Student: How can a small binder grip a surface where acidic side chains surround a modest nonpolar patch? The target is a protein-glutamate methylesterase from Methylococcaceae.

Target sequence: MYRLLTIGFSAGGIPLAQHIFAALPASYPMPIAVVAHLPAGEDCDLVEVLASSTALRVVMAEDKSPLEPGMVYVAPPDYHLLVEKSGRLALSVDPPVKSVRPSIDVLFQSAAEAFEKDLIAVALSGANSDGVQGMAAVKELGGLTIVLDPLQTDIHTLPAAVVEAVDVDYVANIEEIASLLRAALEQA

Starting minibinder: VALSRRERESAARVELIVRLGEELLEFMRARGVPEPRSRAIIREFYRAFRRAGGPGFSLQEFKRRRVR

Computed backbone of the complex, before any changes:
């Protein structure tokens, strides 16, 4: 039974994340943690943008937040979002990873250590390779690894780097990813 | 700005897998391969590319064996 969904993306990922969240029911049983790093000039309230497309409750993550079903926790700007072994969220001002904070690698690695086989990690579109090492850690520790097919996005650097480096469980288009996330509810 | 040798080699493999994947997809479209089968073959291509280490991979040989 999966207990946490983590999603990472950068450039081009907002519409993809919106598609996923529109497809998930309000009663979705897993909490969701999100790291997005968007290029300069995309000045938007990510919480508000994602909330507009879903029945799930989207909030900015806070330090020590418990992980609750039906909730989407978005990393705030300029903090790393981590999952502690207790199953609570944490925010950190540790140095940027590959010049980014939040880092997808930080979320995926900490979540993998805390949830191991109970974790689903999804990497969507992005213009750099932040997330690849974290995805490898998810795979190594037994979590379910899903990546957007690089040929299904113009902004393919992140998903292409993932498929090149990690034998992920699923390489899929956005509709297939949404179906996988709904089907994960039936695996108990 | 300066990438290490390992980083440059990885970036080159990322560019190559995308270019070969696009060629493979166009090849399959031209032959009328249905989209679900094309996606499955693309997933096999990613695994084959990774196992071969990138530069050792032959797309022409993969096409011949898998797209018939």
């Amino acid at each position: 039974m999966y207990r946490l969904l983590t999603i990472g993306f950068s450039a081009g990922g907002i519409p993809l994340a919106q598609h996923i969240f529109a497809a998930l029911p309000a009663s979705y049983p897993m909490p969701i943690a999100v790291v997005a790093h968007l290029p300069a000039g995309e000045d938007c309230d990510l919480v508000e943008v994602l909330a507009s497309s879903t029945a799930l409750r989207v909030v900015m993550a806070e330090d020590k937040s418990p992980l609750e079903p039906g909730m989407v926790y978005v990393a705030p700007p300029d903090y790393h979002l981590l999952v502690e072994k207790s199953g609570r969220l944490a925010l950190s001002v540790d140095p940027p990873v590959k010049s980014v904070r939040p880092s997808i690698d930080v979320l995926f690695q900490s979540a993998a250590e805390a949830f191991e086989k109970d974790l689903i990690a999804v990497a969507l579109s992005g213009a750099n390779s932040d997330g690849v090492q974290g995805m490898a850690a998810v795979k190594e520790l037994g979590g379910l690894t899903i990546v957007l097919d690089p040929l299904q996005t113009d902004i393919h650097t992140l998903p292409a780097a993932v498929v090149e480096a990690v034998d992920v469980d699923y390489v899929a288009n956005i509709e297939e990813i949404a179906s996988l996330l709904r089907a994960a509810l039936e695996q108990a | 700005v300066a990438l290490s040798r390992r980083e440059r080699e990885s970036a080159a493999r990322v560019e190559l897998i995308v270019r070969l994947g696009e060629e493979l997809l166009e090849f399959m479209r031209a032959r009328g391969v249905p989209e679900p089968r094309s996606r499955a073959i693309i997933r096999e291509f990613y695994r084959a590319f990774r196992r071969a280490g990138g530069p050792g991979f032959s797309l022409q040989e993969f096409k011949r064996r898998r797209v018939r």

Tutor: It must cover the nonpolar atoms without stranding charges away from water. All structures and binding changes here come from computed predictions, not measurements. Each step alters the best design so far, the parent.

Student: True or false: R50H weakens binding.

Tutor: True, in the prediction. Arg50, on binder helix 2, forms a salt bridge with target Asp167 and a hydrogen bond to Val163's backbone. Histidine, shorter and mostly neutral, bonds to the neighbouring Glu164 backbone but loses the bridge.

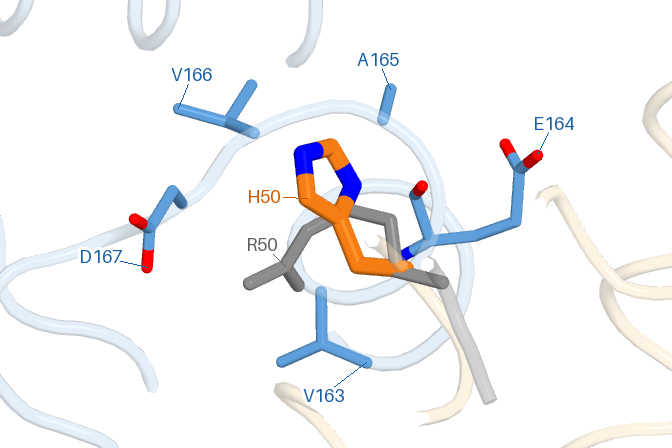
R50H, with the old side chain gray, the new one orange, and target Val163 through Asp167 blue. Here and below, any dashes link polar atoms that lie close in one sampled model; only those that persist from model to model count as bonds in the text.

Student: Should A11L bind worse than the parent?

Tutor: Yes, far worse, with no reliable pose predicted. Ala11, on binder helix 1, has no steady target contact, so contacts don't explain this. Leucine may simply lack room.

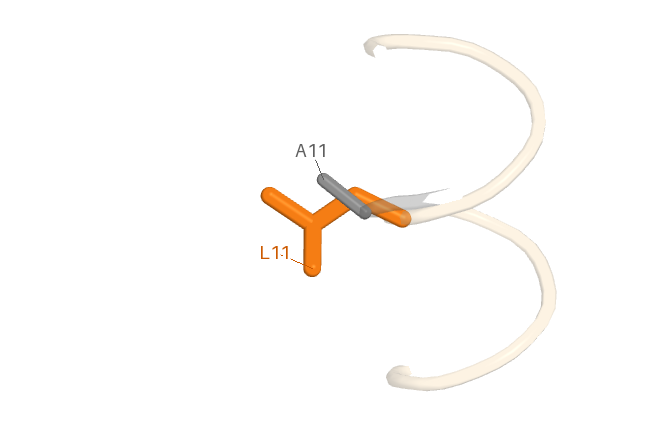
A11L, laid onto the parent's pose.

Student: Does S38A+I42T+E44Q bring stronger binding?

Tutor: No, predicted binding weakens and the pose shifts. On binder helix 2, position 42 trades target Leu151 for Pro39, while 38 and 44 have no lasting contacts before or after. The blame can't be divided.

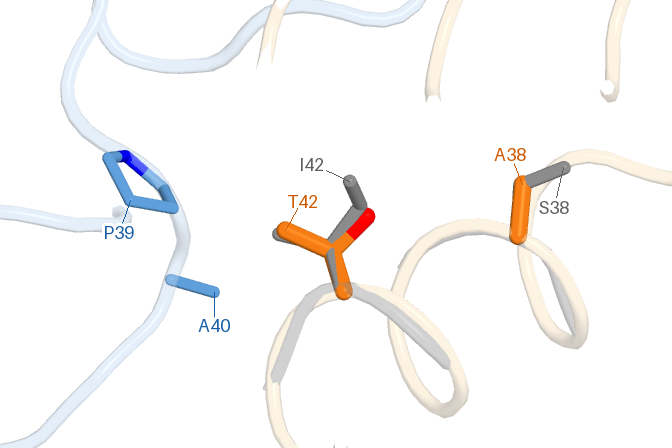
I42T and S38A with target Pro39 and Ala40, the parent laid onto the new pose.

Student: True or false: V18F+I42V+R50N makes a weaker binder.

Tutor: True, as modelled. The binder sits differently: position 18 leaves target His156 for a patch including Ile14, Leu38 and Leu46. Binder Val42 meets target Pro39, and Asn50 keeps none of arginine's contacts.

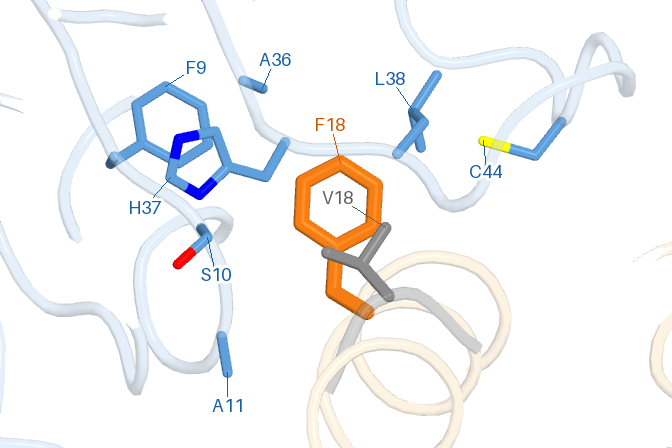
V18F near target Phe9, His37 and Leu38, the parent laid onto the new pose.

Student: Should we expect worse binding from V14A+I42T+R43Q?

Tutor: No, it is predicted to bind better and becomes the parent. Binder Arg43 rested against target Val171, whereas Gln43 hydrogen-bonds to that strand residue's backbone. Binder Ala14 keeps target Ala160 but loses Ala161, and Thr42 only grazes target Asp149 and Leu151. The new bond may outweigh the lost packing, though no change is isolated.

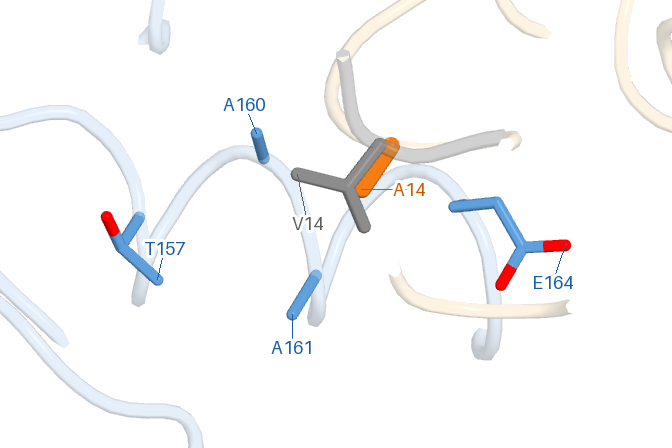
V14A beside target Ala160 and Ala161.

Student: Does E22A strengthen binding?

Tutor: No, computed binding about matches the parent, which stays. Either side chain on helix 1 merely brushes target Leu151, and added packing between binder Gln43 and target Val171 brings no evident gain.

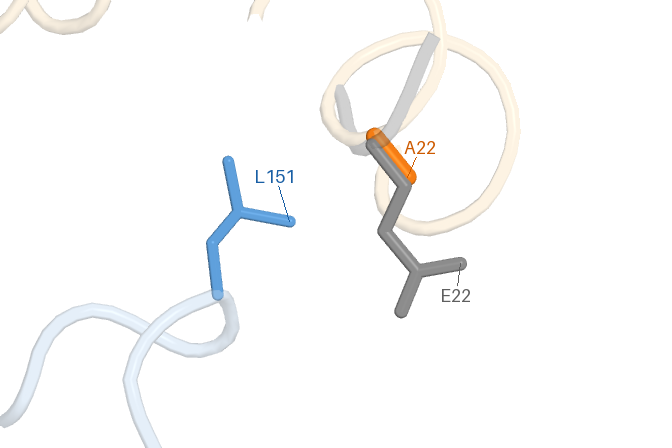
E22A beside target Leu151.

Student: True or false: I17L weakens binding.

Tutor: False, predicted binding strengthens, and the change is carried forward. Ile17 on binder helix 1 hardly reaches target Val163, while leucine settles against both Ala160 and Val163. Branching farther from the backbone probably fits this nonpolar helix face better.

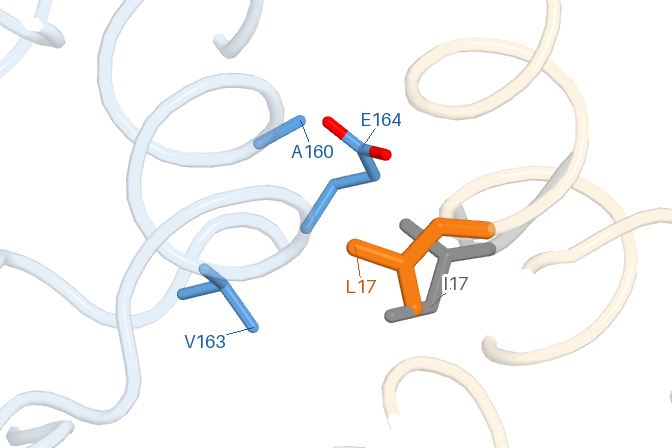
I17L with target Ala160, Val163 and Glu164.

Student: Should S10A+E22L+R51E bind worse than this parent?

Tutor: No, about the same is expected, so it isn't kept. Binder position 10 loses its hydrogen bond to target Glu164, Leu22 gains packing against target Leu151, and position 51 stays out of contact. A new bond from binder Glu15 to target His156 may offset the loss.

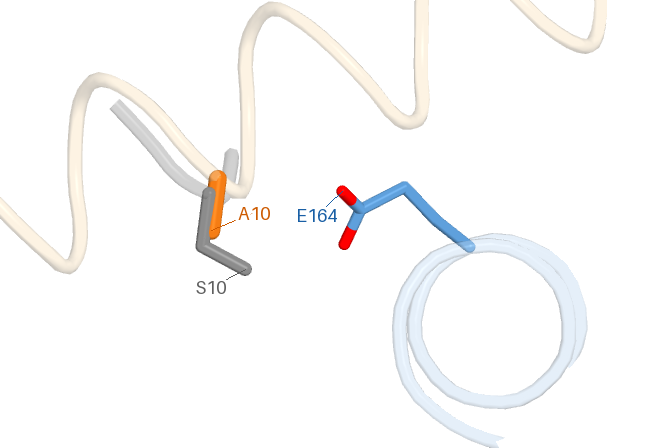
S10A beside target Glu164.

Student: Does A14G+R39E+R50I give stronger binding?

Tutor: No, predicted binding falls sharply, leaving no dependable pose. Binder Arg39 paired with target Asp149 and Glu176, and Arg50 with target Asp167. Glutamate likely repels those acids, isoleucine cannot pair with one, and glycine may loosen helix 1.

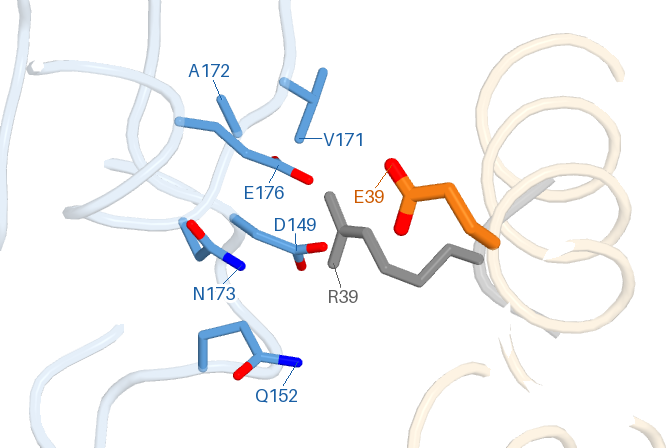
R39E laid onto the parent's pose, near target Asp149 and Glu176.

Student: True or false: E22L alone weakens binding.

Tutor: False; modelled binding barely shifts, and the parent stays. Binder Leu22 leans on target Leu151, while Leu17 swaps target Ala160 for Glu164. Extra nonpolar contact here seems to earn little.

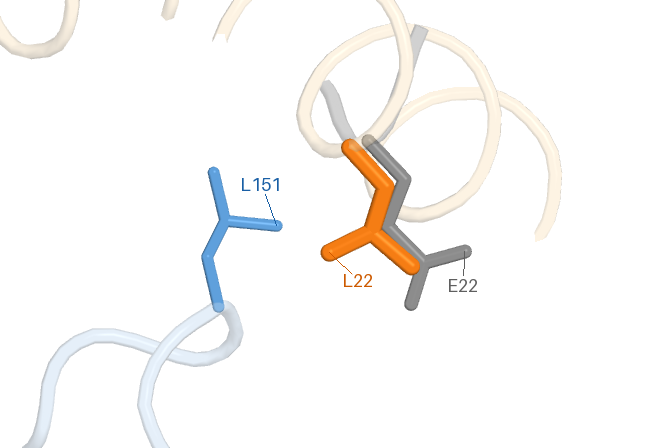
E22L beside target Leu151.

Student: Should R13E+Y46E+F49Y bind worse?

Tutor: Yes, far worse, with no trustworthy pose computed. Binder Tyr46 hydrogen-bonded to target Asp149 and covered Pro150, Leu151, Val163 and Val171. Binder Arg13 paired with target Glu164, which Phe49 only skimmed. Losing the Tyr46 ring and facing acids with acids are plausible causes.

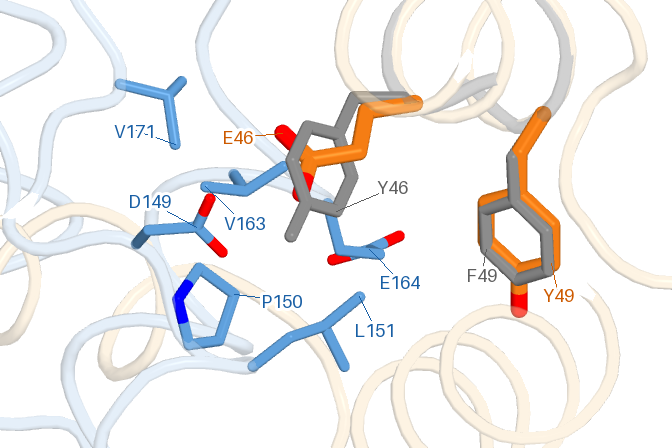
Y46E and F49Y laid onto the parent's pose, near target Asp149, Pro150, Val163 and Glu164.

Student: Does R39M+Q43M+R50K improve binding?

Tutor: No, it is predicted to be much weaker, without a convincing pose. Methionine can reproduce neither binder Arg39's salt bridges nor Gln43's bond to the target backbone. Lysine keeps the charge at 50 but offers fewer hydrogen bond donors. Any of these could matter.

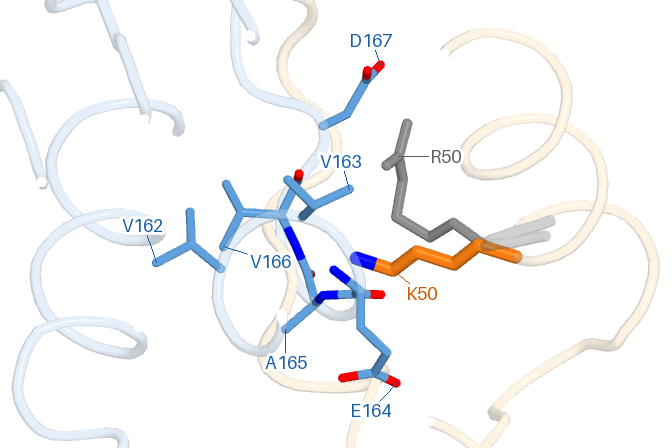
R50K laid onto the parent's pose, near target Val162 through Asp167.

Student: True or false: F27K makes a weaker binder.

Tutor: True, by prediction. Neither residue steadily touches the target, but binder Leu17 shifts from target Ala160 and Val163 to Glu164. Contacts leave the cause unclear; perhaps Phe27, on helix 1, supports the binder's fold.

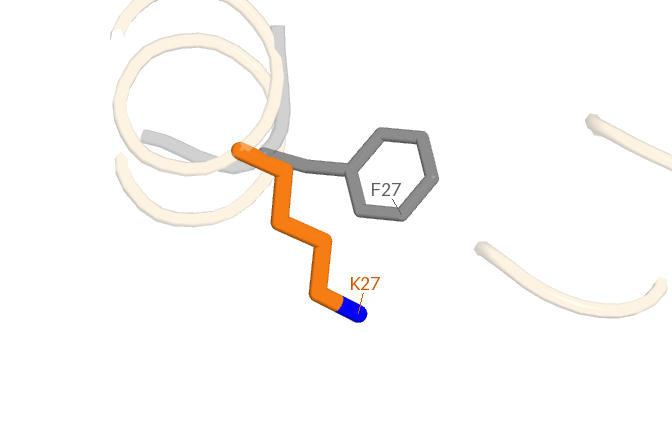
F27K on the binder.

Student: Should S10Q+R13L+A14T bind worse than the parent?

Tutor: Yes, worse binding is expected. Binder Leu13 still touches target Glu164 but cannot form the salt bridge, a likely cost. Binder Gln10 bonds to target Ser129 instead of Glu164, and Thr14 adds contact with target Ala161.

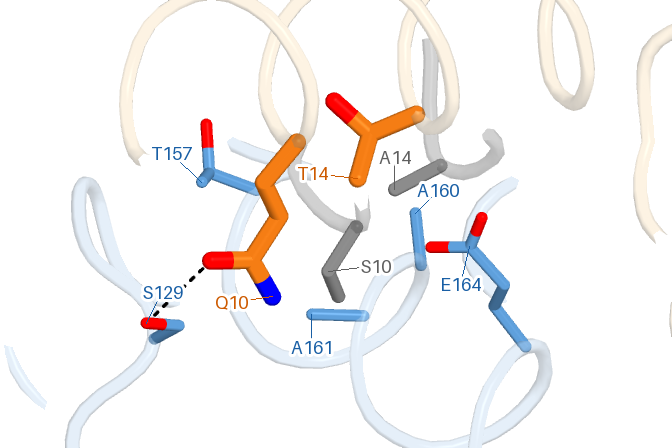
A14T and S10Q with target Ser129, Ala160, Ala161 and Glu164.

Student: Does R6E+S10A+L25V bring stronger binding?

Tutor: No, the prediction is about level, so the parent stays. Binder position 6 has no steady contact, Ala10 loses the bond to target Glu164, and Val25 draws back from target Leu151. Binder Leu17 shifts as it does with F27K, so that shift alone probably doesn't explain the F27K result.

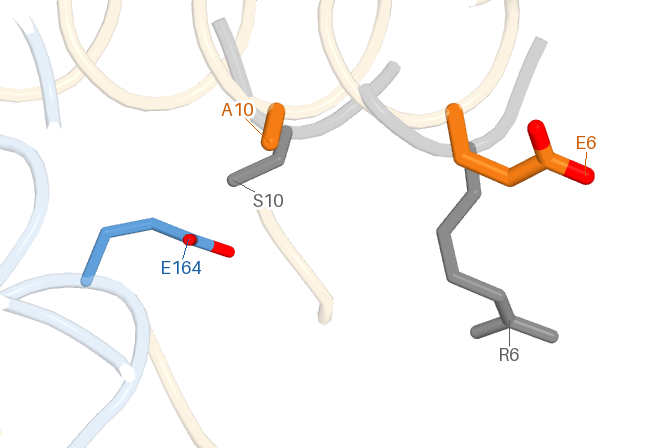
S10A and R6E with target Glu164.

Student: True or false: Q60E weakens binding.

Tutor: False; predicted binding hardly moves, and the change isn't kept. Neither side chain, on binder helix 3, makes lasting contact with the target.

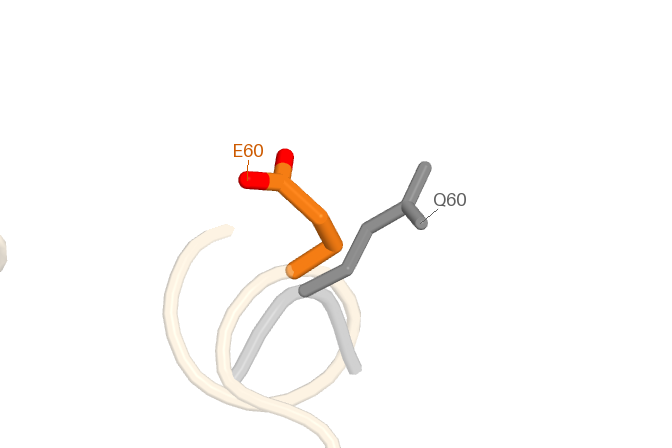
Q60E on the binder.

Student: Should S10H+L17W+R50H bind worse?

Tutor: Yes, far worse in the model. Binder His10 still bonds to target Glu164, and Trp17 adds contacts with target Pro150, Glu164 and the Ala160 backbone. Yet His50 loses the bridge to target Asp167 and the bond to Val163. R50H alone hurts the starting design, so it probably contributes, and tryptophan may crowd the site.

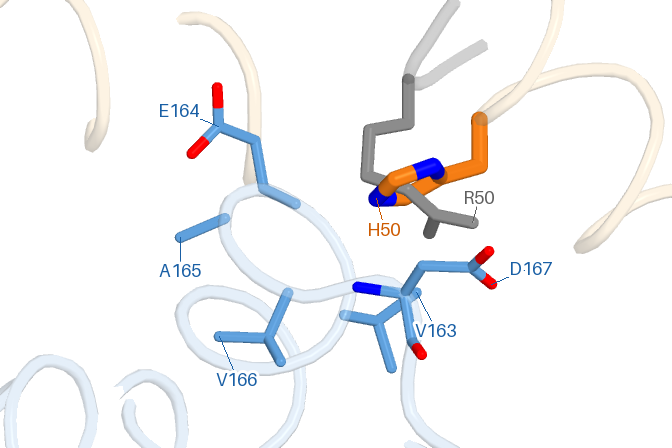
R50H beside target Val163 through Asp167.

Student: Which design comes out best overall?

Tutor: The predictions favor V14A+I17L+I42T+R43Q, whose interface is modelled with confidence: VALSRRERESAARAELLVRLGEELLEFMRARGVPEPRSRAITQEFYRAFRRAGGPGFSLQEFKRRRVR

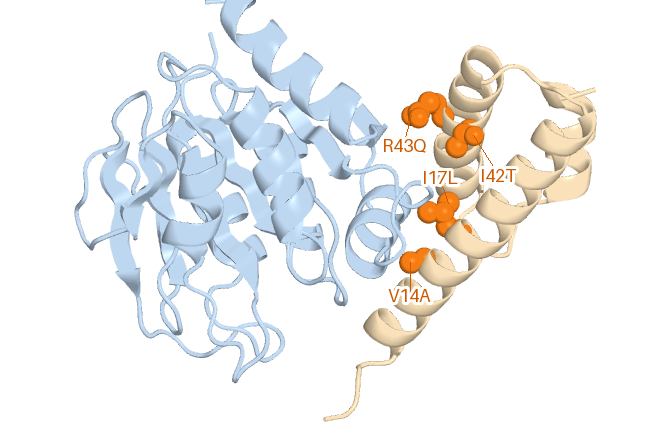
The final complex, with the target pale blue, the binder pale orange and the changed side chains as orange spheres.

Student: So what does this target want from a binder?

Tutor: The predictions favor a fitted nonpolar centre ringed by positive charge. At the centre, binder Leu17 meets target Ala160 and Val163, with small Ala14 alongside, while binder Tyr46 covers the patch around target Pro150 and bonds to Asp149. Around them, binder Arg13 pairs with target Glu164, Arg39 with target Asp149 and Glu176, and Arg50 with target Asp167. Binder Gln43 offers an amide to the target's Val171 backbone. Single changes support Leu17 and Arg50; the rest is inferred from contacts and combined changes.

The predictions also favor keeping binder Ala11 and Phe27, although neither steadily touches the target, while positions 22 and 60 tolerate the changes tried. They argue against facing the target's acids with acids, giving up salt bridges, or assuming that a bulkier side chain with more contacts will improve predicted binding.